The target is a TonB C-terminal domain-containing protein from Pseudomonadota.

Target sequence: MNNPAPDYPRLSKRLREEGVVVLELVVHKDGSVSQVEVQRSSGYPRLDKAALAAVRNWRYVPATRNGEAIDYRYRQPIEFSLTRAQQ

Starting nanobody, numbered sequentially rather than by an antibody scheme: EVQLLESGGGLVQAGDSLRLSCAASGRTSGLFLTGWFRQAPGKEREFVAAIERIDDSTYYADSVKGRFTISRDNAKNTVYLQMNSLKPEDTAIYYCAAGWPVPVGGDFPPGAFAYWGQGTQVTVSS

Folding the sequences together gives this model.
């Protein structure tokens, strides 16, 4: 299960835009995601859009109830940091 | 694959303190929430405390607020549970649990966590 980080937008790097976007999403029984929406903006629409584009293709271990997989709602923070991105 | 290893459990007297540790190894970059559950004999597993990686937001069950403190050391991939003023009703197996995204709402059901440790026993005698 490998969920690649969003592509850091080139213009955002040039303008030194950084922040955390918090997404809200549903993880389905099969581990896929849907209903991906920005719950808290990073303050930069370009970063928010990059996070949405990446997370739509992510996969998760689904939640269970009494041993059976269920749909469940989560929030997913995504960090854009020029210092951490270099490492 | 993520592995969680608890340590620090033991037998103590009421009023004592213990510190539990949960060391994470493997592919830990996707872990955004780490916490503790406990299970007393004959009872269901219940939430104790959790901490978020991004901003260190903490959450506590009402029964432990003011007595237990969760913290983390990012450099060691380790989460700690400092348990003060222990009571006999705190006797349980304590499990470390971790999840990829953070469950929405005020509840932390066990089924919403993807990874679990083997547990460490805490026994508080009166």
């Amino acid at each position: 299960m490998n969920n690649p980080a969003p592509d850091y937008p080139r213009l955002s790097k040039r303008l030194r835009e950084e922040g955390v976007v918090v997404l809200e999403l549903v993880v389905h029984k099969d581990g896929s995601v849907s209903q991906v929406e920005v719950q808290r903006s990073s303050g930069y629409p370009r970063l928010d859009k990059a996070a949405l584009a990446a997370v739509r293709n992510w996969r998760y271990v689904p939640a269970t109830r009494n041993g059976e997989a269920i749909d469940y709602r989560y929030r997913q923070p995504i960090e854009f940091s020029l210092t951490r991105a270099q490492q | 694959e993520v592995q969680l290893l608890e340590s620090g459990g033991g037998l103590v007297q009421a009023g004592d303190s213990l510190r539990l540790s949960c060391a994470a190894s493997g592919r830990t970059s996707g872990l955004f929430l780490t916490g503790w559950f406990r299970q007393a004999p004959g009872k269901e597993r219940e939430f104790v405390a959790a901490i978020e990686r991004i901003d260190d937001s903490t959450y506590y069950a009402d029964s432990v607020k003011g007595r237990f403190t969760i913290s983390r050391d990012n450099a060691k991939n380790t989460v700690y549970l400092q348990m003060n003023s222990l009571k006999p009703e705190d006797t349980a197996i304590y499990y470390c649990a971790a999840g990829w995204p953070v469950p929405v709402g005020g509840d932390f059901p066990p089924g919403a966590f993807a990874y679990w440790g083997q547990g460490t026993q805490v026994t508080v005698s009166s």

All structures and effects on binding described here are computed, and none is measured.

The first step, W100->M + P101->G in the binder's CDR3, raises predicted affinity. Both old side chains rest against target Y60, and the proline also meets Y74. Afterward, M100 makes a backbone hydrogen bond to target Q76, while G101 only grazes the Y74 to Q76 stretch. The pose shifts, adding salt bridges from binder R53 to target E79 and from binder D107 to target R65. A more pliable loop may settle better here, though the swaps cannot be credited separately. This design becomes the incumbent.

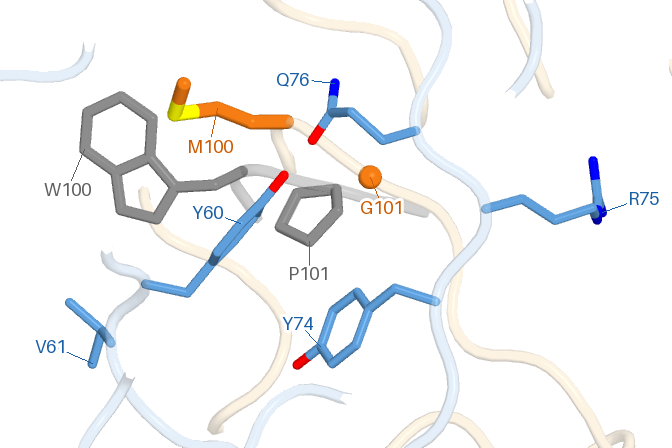
W100->M + P101->G near target Y60, Y74 and Q76, with old side chains gray, new ones orange and target residues blue. These views use one predicted model apiece and draw its polar contacts as dashes; some don't hold up in repeat predictions, and the text doesn't count them.

With D107->N, also in CDR3, predicted binding is essentially unchanged. The aspartate has a salt bridge to target R65 and a backbone hydrogen bond to Y72, whereas the neutral amide just brushes R65. The charge pair therefore seems to be worth little, as is common near solvent. The incumbent stays.

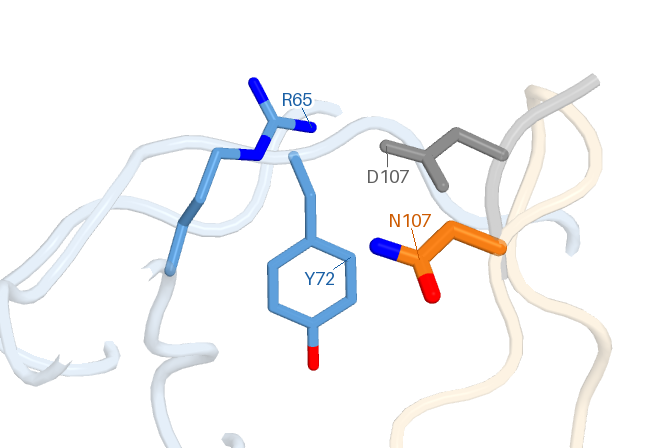
D107->N beside target R65 and Y72.

Further along the loop, P109->F is predicted to stabilize the complex. Proline lies against target A63 and Y72, and phenylalanine keeps both while reaching I70. The larger side chain probably covers more of this nonpolar patch. The swap is carried forward.

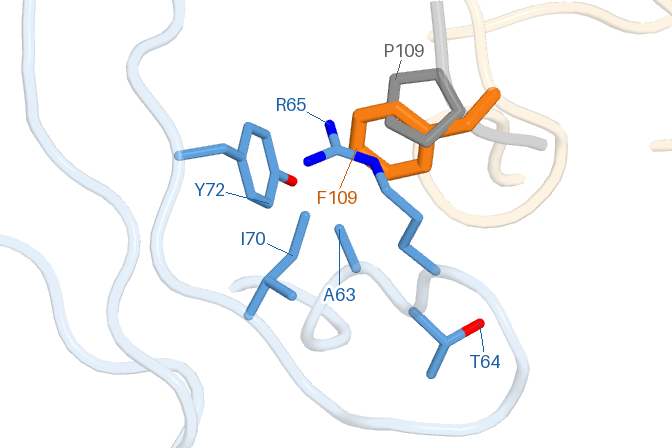
P109->F with target A63, I70 and Y72.

The CDR3 swap A112->L ranks higher and joins the incumbent. Alanine at this point scarcely reaches target Y74, but leucine sits against Y72 and makes a backbone hydrogen bond to Y74. It plausibly fills space beside the tyrosines, enough to outweigh the loss of binder D107's salt bridge and of binder F109's contact with target A63.

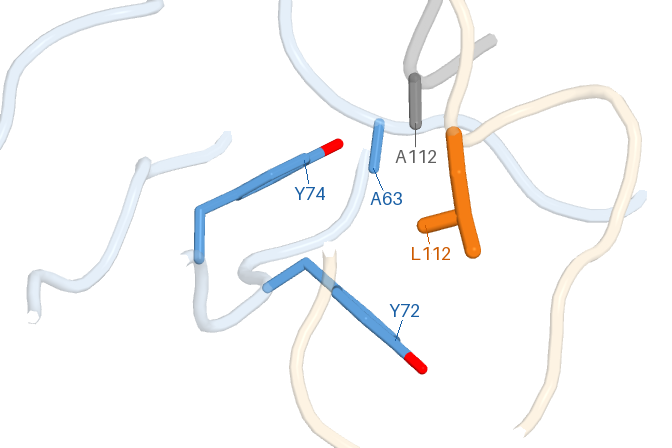
A112->L next to target A63, Y72 and Y74.

Predicted affinity falls sharply with M100->L. In the incumbent, methionine touches target W58 and Y60. Leucine retains Y60 and the backbone bond to Q76 but no longer reaches W58. Nearby, binder L112 trades its hydrogen bond to target Y74 for a nonpolar contact, and binder P103 leaves that ring. A branched side chain may fit less easily than flexible methionine and disturb the rest of the loop. M100 is retained.

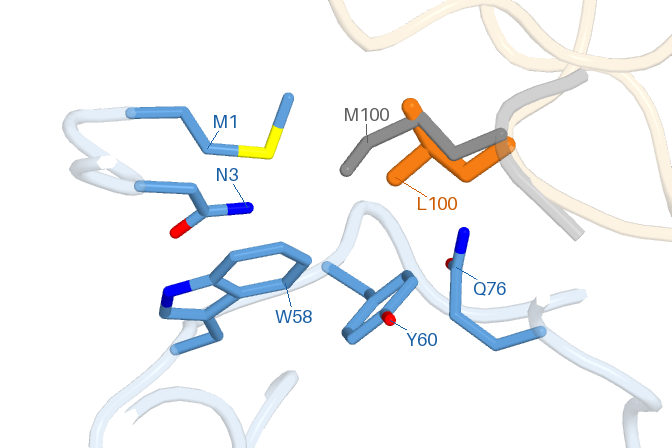
M100->L among target W58, Y60 and Q76.

The pair D107->E + F109->Y is expected to hurt and is not kept. The longer acid restores the salt bridge to target R65, and tyrosine lies on A63 and I70 instead of Y72. Binder G101 gains a backbone bond to target Y74, but P103 comes off both Y72 and Y74, and G111 loses its main-chain bond with target T64. Whichever swap is responsible, the recovered charge pair apparently cannot pay for these losses.

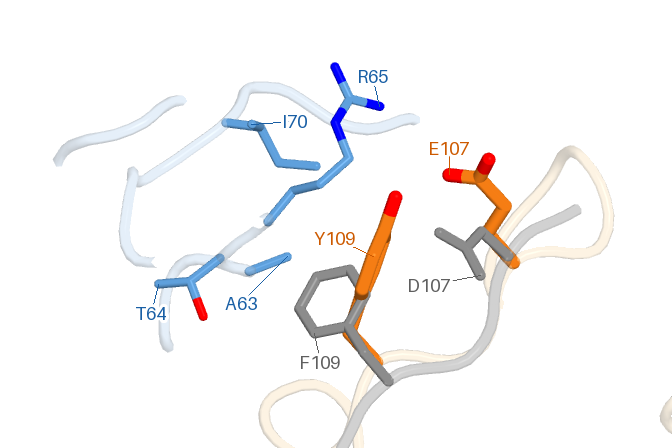
D107->E + F109->Y near target A63, R65 and I70, with the old binder laid onto the new pose.

F32->G + P103->L, in CDR1 and CDR3 respectively, ranks far lower. In the incumbent, F32 leans on target P77 and P103 nestles against Y72 and Y74. The variant cannot be placed reliably, so there are no new contacts to read. Removing the ring or releasing the proline's restraint on the loop could each contribute, and both swaps are dropped.

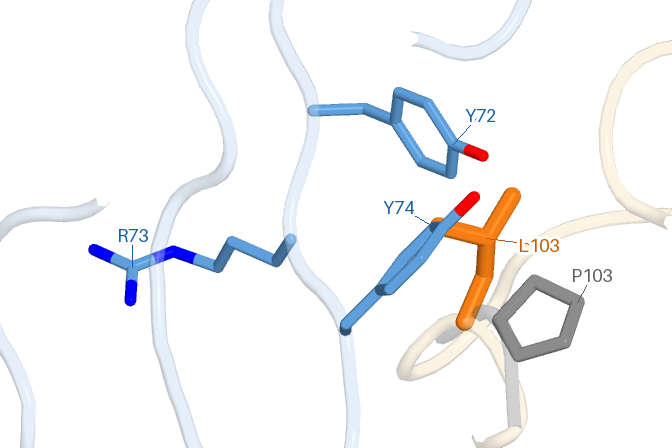
P103->L beside target Y72, R73 and Y74.

Predicted binding is greatly reduced by L112->I. Isoleucine contacts target Y72 and Y74 but lacks leucine's backbone bond to Y74, and binder P103 loses that tyrosine too. The D107 salt bridge returns, and binder V104 reaches target E24, without rescuing the design. Since the residues are isomers, shape is the likely issue, with a branch next to the backbone fitting poorly. Leucine stays.

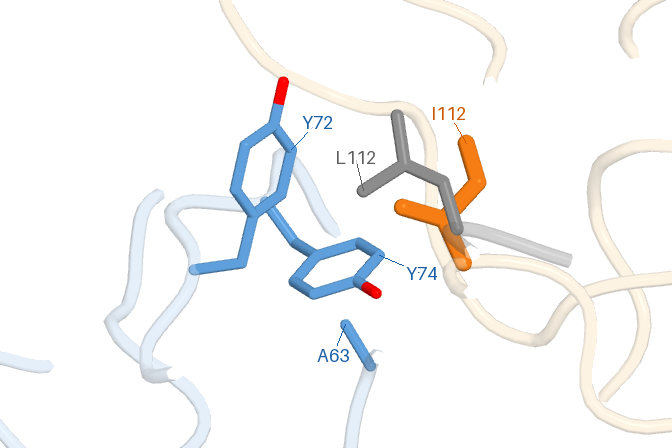
L112->I with target Y72 and Y74.

At the same position, L112->Y is predicted to destabilize the complex severely. Tyrosine touches target A63 and Y72 but gives up the bond to Y74. Binder P103 and F109 both lose target Y72, and the G111 bond with target T64 disappears, although binder G101 picks up a bond to Y74. The ring seems to crowd its neighbors, and the incumbent stands.

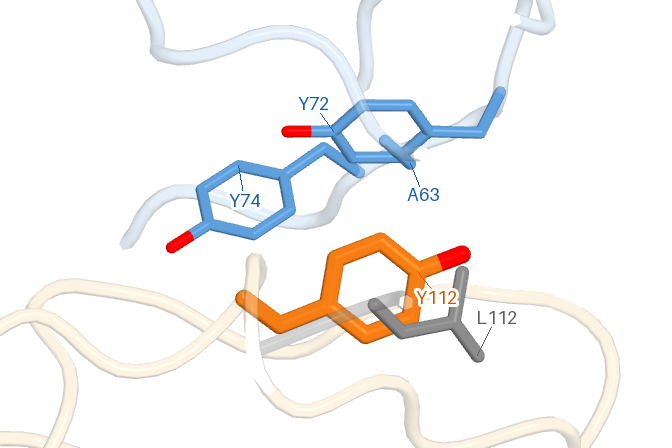
L112->Y against target A63, Y72 and Y74.

L112->F also ranks lower, though by less than tyrosine. Phenylalanine likewise meets target A63 and Y72 without bonding to Y74. The G111 bond with target T64 is again lost, along with binder A114's contact with target V61, while the D107 salt bridge reappears. Both aromatic swaps thus loosen the binder's hold on the same target loop, which suggests that they are too bulky. L112 remains.

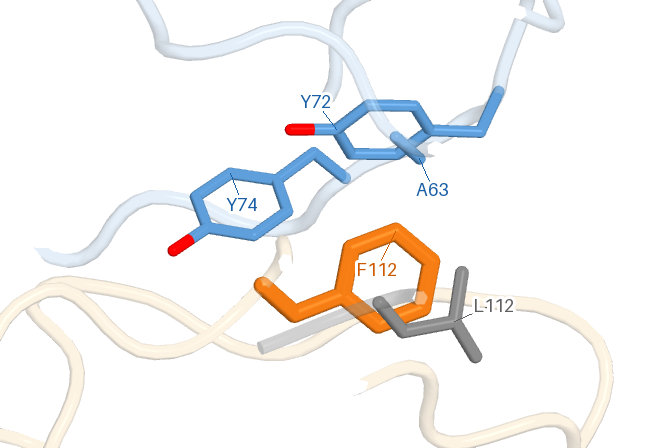
L112->F against target A63, Y72 and Y74.

Combining E52->S in CDR2 with F109->L leaves predicted affinity about where it was. Serine gives up the salt bridge to target R75 and finds no lasting partner, while leucine leaves Y72 and only skims A63, T64 and I70. The pose shifts, with binder I54 moving from target V20 to V22 and making a backbone bond to R40, and binder G101 bonding to Y74. These gains may offset the losses, so the step does not show that either old residue is idle. Neither swap is adopted.

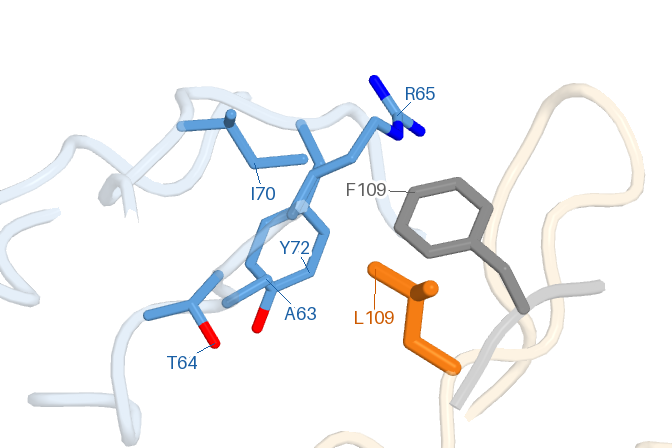
F109->L near target A63, T64, I70 and Y72.

Back in CDR1, F32->D improves predicted binding substantially. Phenylalanine offers only contact with target P77, whereas aspartate preserves that contact and adds a hydrogen bond to Q76. Binder I54 now also reaches target E79, while M100 lets go of its backbone bond to Q76. A short polar side chain appears to suit the glutamine's amide better than a hydrophobic ring does. This is the new incumbent.

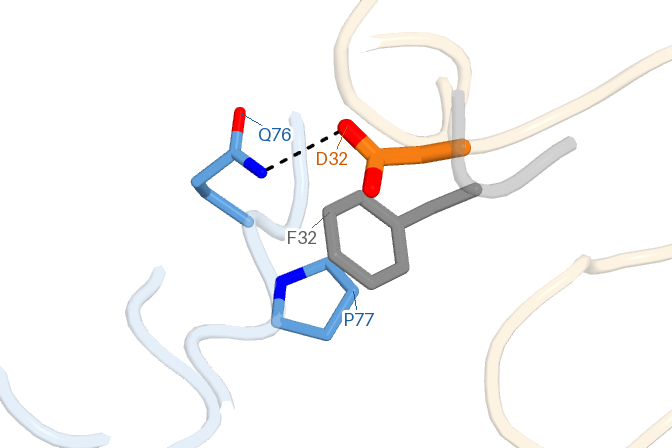
F32->D beside target Q76 and P77.

G111->Y in CDR3 is expected to hurt badly. Glycine pairs its backbone with that of target T64, and tyrosine replaces this bond with side-chain contacts to T64, R65 and I70. Binder F109 loses target R65 and Y72, and binder Y59 in CDR2 loses its hydrogen bond to target R75. Having no side chain probably lets glycine bring the main chains close together, and it is retained.

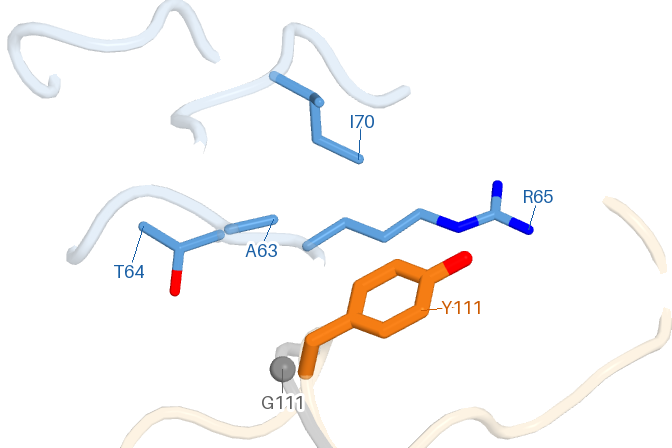
G111->Y with target T64, R65 and I70.

The swaps D107->L + F109->L make little difference to predicted binding. Position 107 only grazes target Y72 with either residue, and L109 has no persistent contact where phenylalanine touches R65 and Y72. Binder V104 loses its side-chain contact with target R75 but gains E24 and a backbone bond to Y72, which may compensate. The ring at 109 is evidently not indispensable, but the incumbent holds.

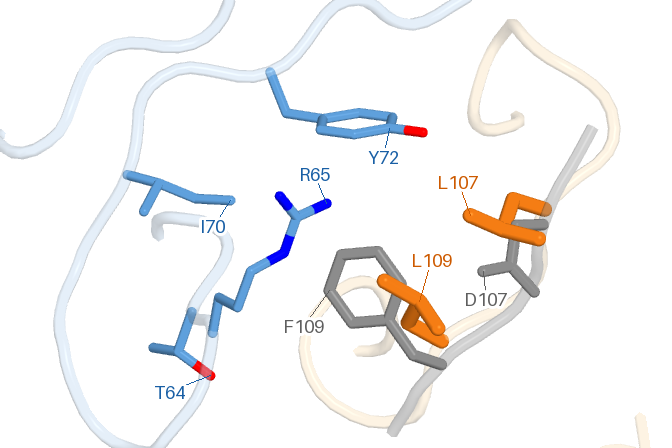
D107->L + F109->L near target R65, I70 and Y72.

Predicted affinity falls with R27->T + F109->I. The CDR1 arginine has only a glancing contact with target M1 and N2, and threonine has no stable one. Isoleucine leaves Y72 and merely brushes T64 and R65, while binder V104 again bonds to target Y72. The preceding step tolerates a similar loss at 109, so the contacts do not readily explain this decline. Both swaps are discarded.

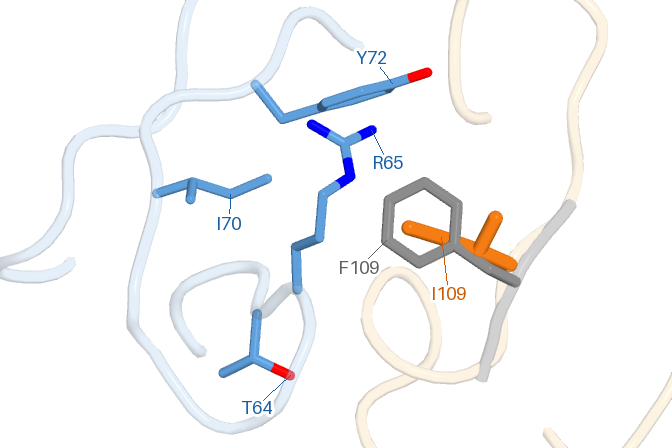
F109->I near target T64, R65 and Y72.

The CDR3 pair V102->E + G111->V is predicted to be strongly destabilizing. In the incumbent, V102 lies against target R75 and shares a main-chain bond with it, as G111 does with T64. No dependable pose emerges for the variant. Although glutamate might in principle pair with R75, these swaps alter both backbone anchors at once, and the damage cannot be assigned to either. The incumbent is unchanged.

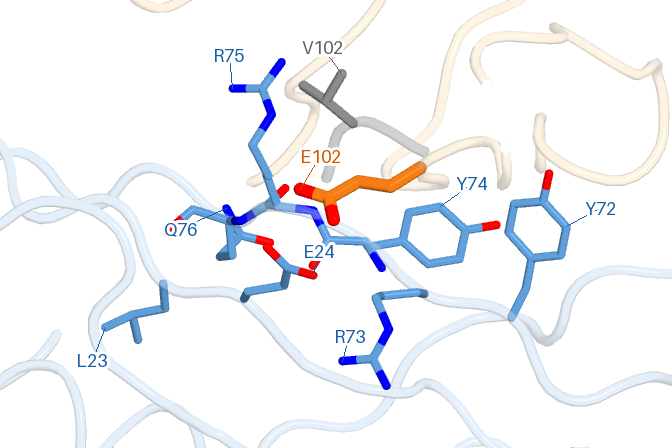
V102->E near target E24, R73 and R75, with the variant laid onto the earlier design's pose.

P103->M + L112->I ranks far below the incumbent and is not kept. The original residues both touch target Y72, with P103 also against Y74 and L112 bonded to it, but the variant's placement is too uncertain to interpret. Isoleucine alone is already very costly in an earlier design, so this says little about methionine at 103.

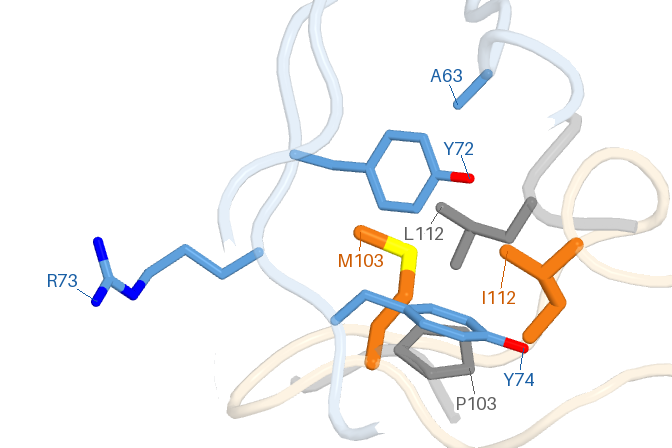
P103->M + L112->I around target Y72, R73 and Y74.

The best design carries F32->D + W100->M + P101->G + P109->F + A112->L. It ranks far above the starting nanobody, and its interface is predicted with confidence.

Its sequence is: EVQLLESGGGLVQAGDSLRLSCAASGRTSGLDLTGWFRQAPGKEREFVAAIERIDDSTYYADSVKGRFTISRDNAKNTVYLQMNSLKPEDTAIYYCAAGMGVPVGGDFFPGLFAYWGQGTQVTVSS

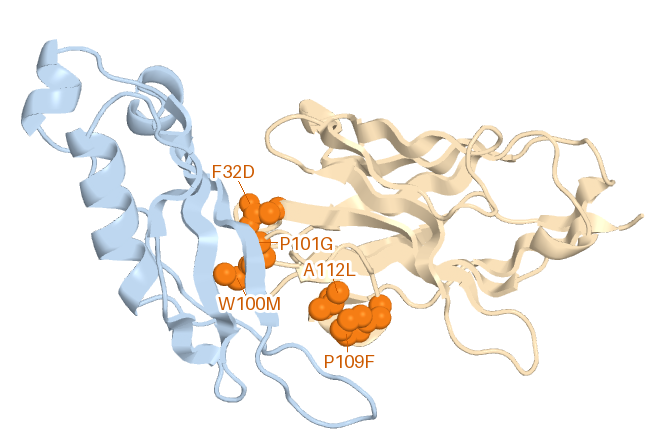
The whole final complex, with the target pale blue, the binder pale orange and side chains that differ from the start as orange spheres.

The predictions favor a binder whose CDR3 runs along the target's Y72 to Q76 strand, with V102 and V104 pairing their backbones with R75 and R73. Target Y72 and Y74 are best met by compact nonpolar residues, namely P103 and especially L112, where alanine, isoleucine and the aromatics tried all rank lower. Flexible methionine at 100, accompanied by G101, is preferred to leucine against target Y60. Glycine at 111 preserves the backbone bond to target T64, with binder A114 resting on V61 nearby. Phenylalanine at 109 is favored over proline, though leucine is tolerated in combination with other swaps.

Outside CDR3, the largest predicted gain comes from a short hydrogen-bonding side chain, D32, facing target Q76 and P77. In CDR2, E52 and Y59 supply polar partners for target R75, while I54 covers V20, P77 and E79, although none of them is tested alone. The predictions give little reason to pursue a salt bridge to target R65. They argue against bulk at binder positions 111 and 112, and against trading the loop's backbone bonds for extra side-chain contact.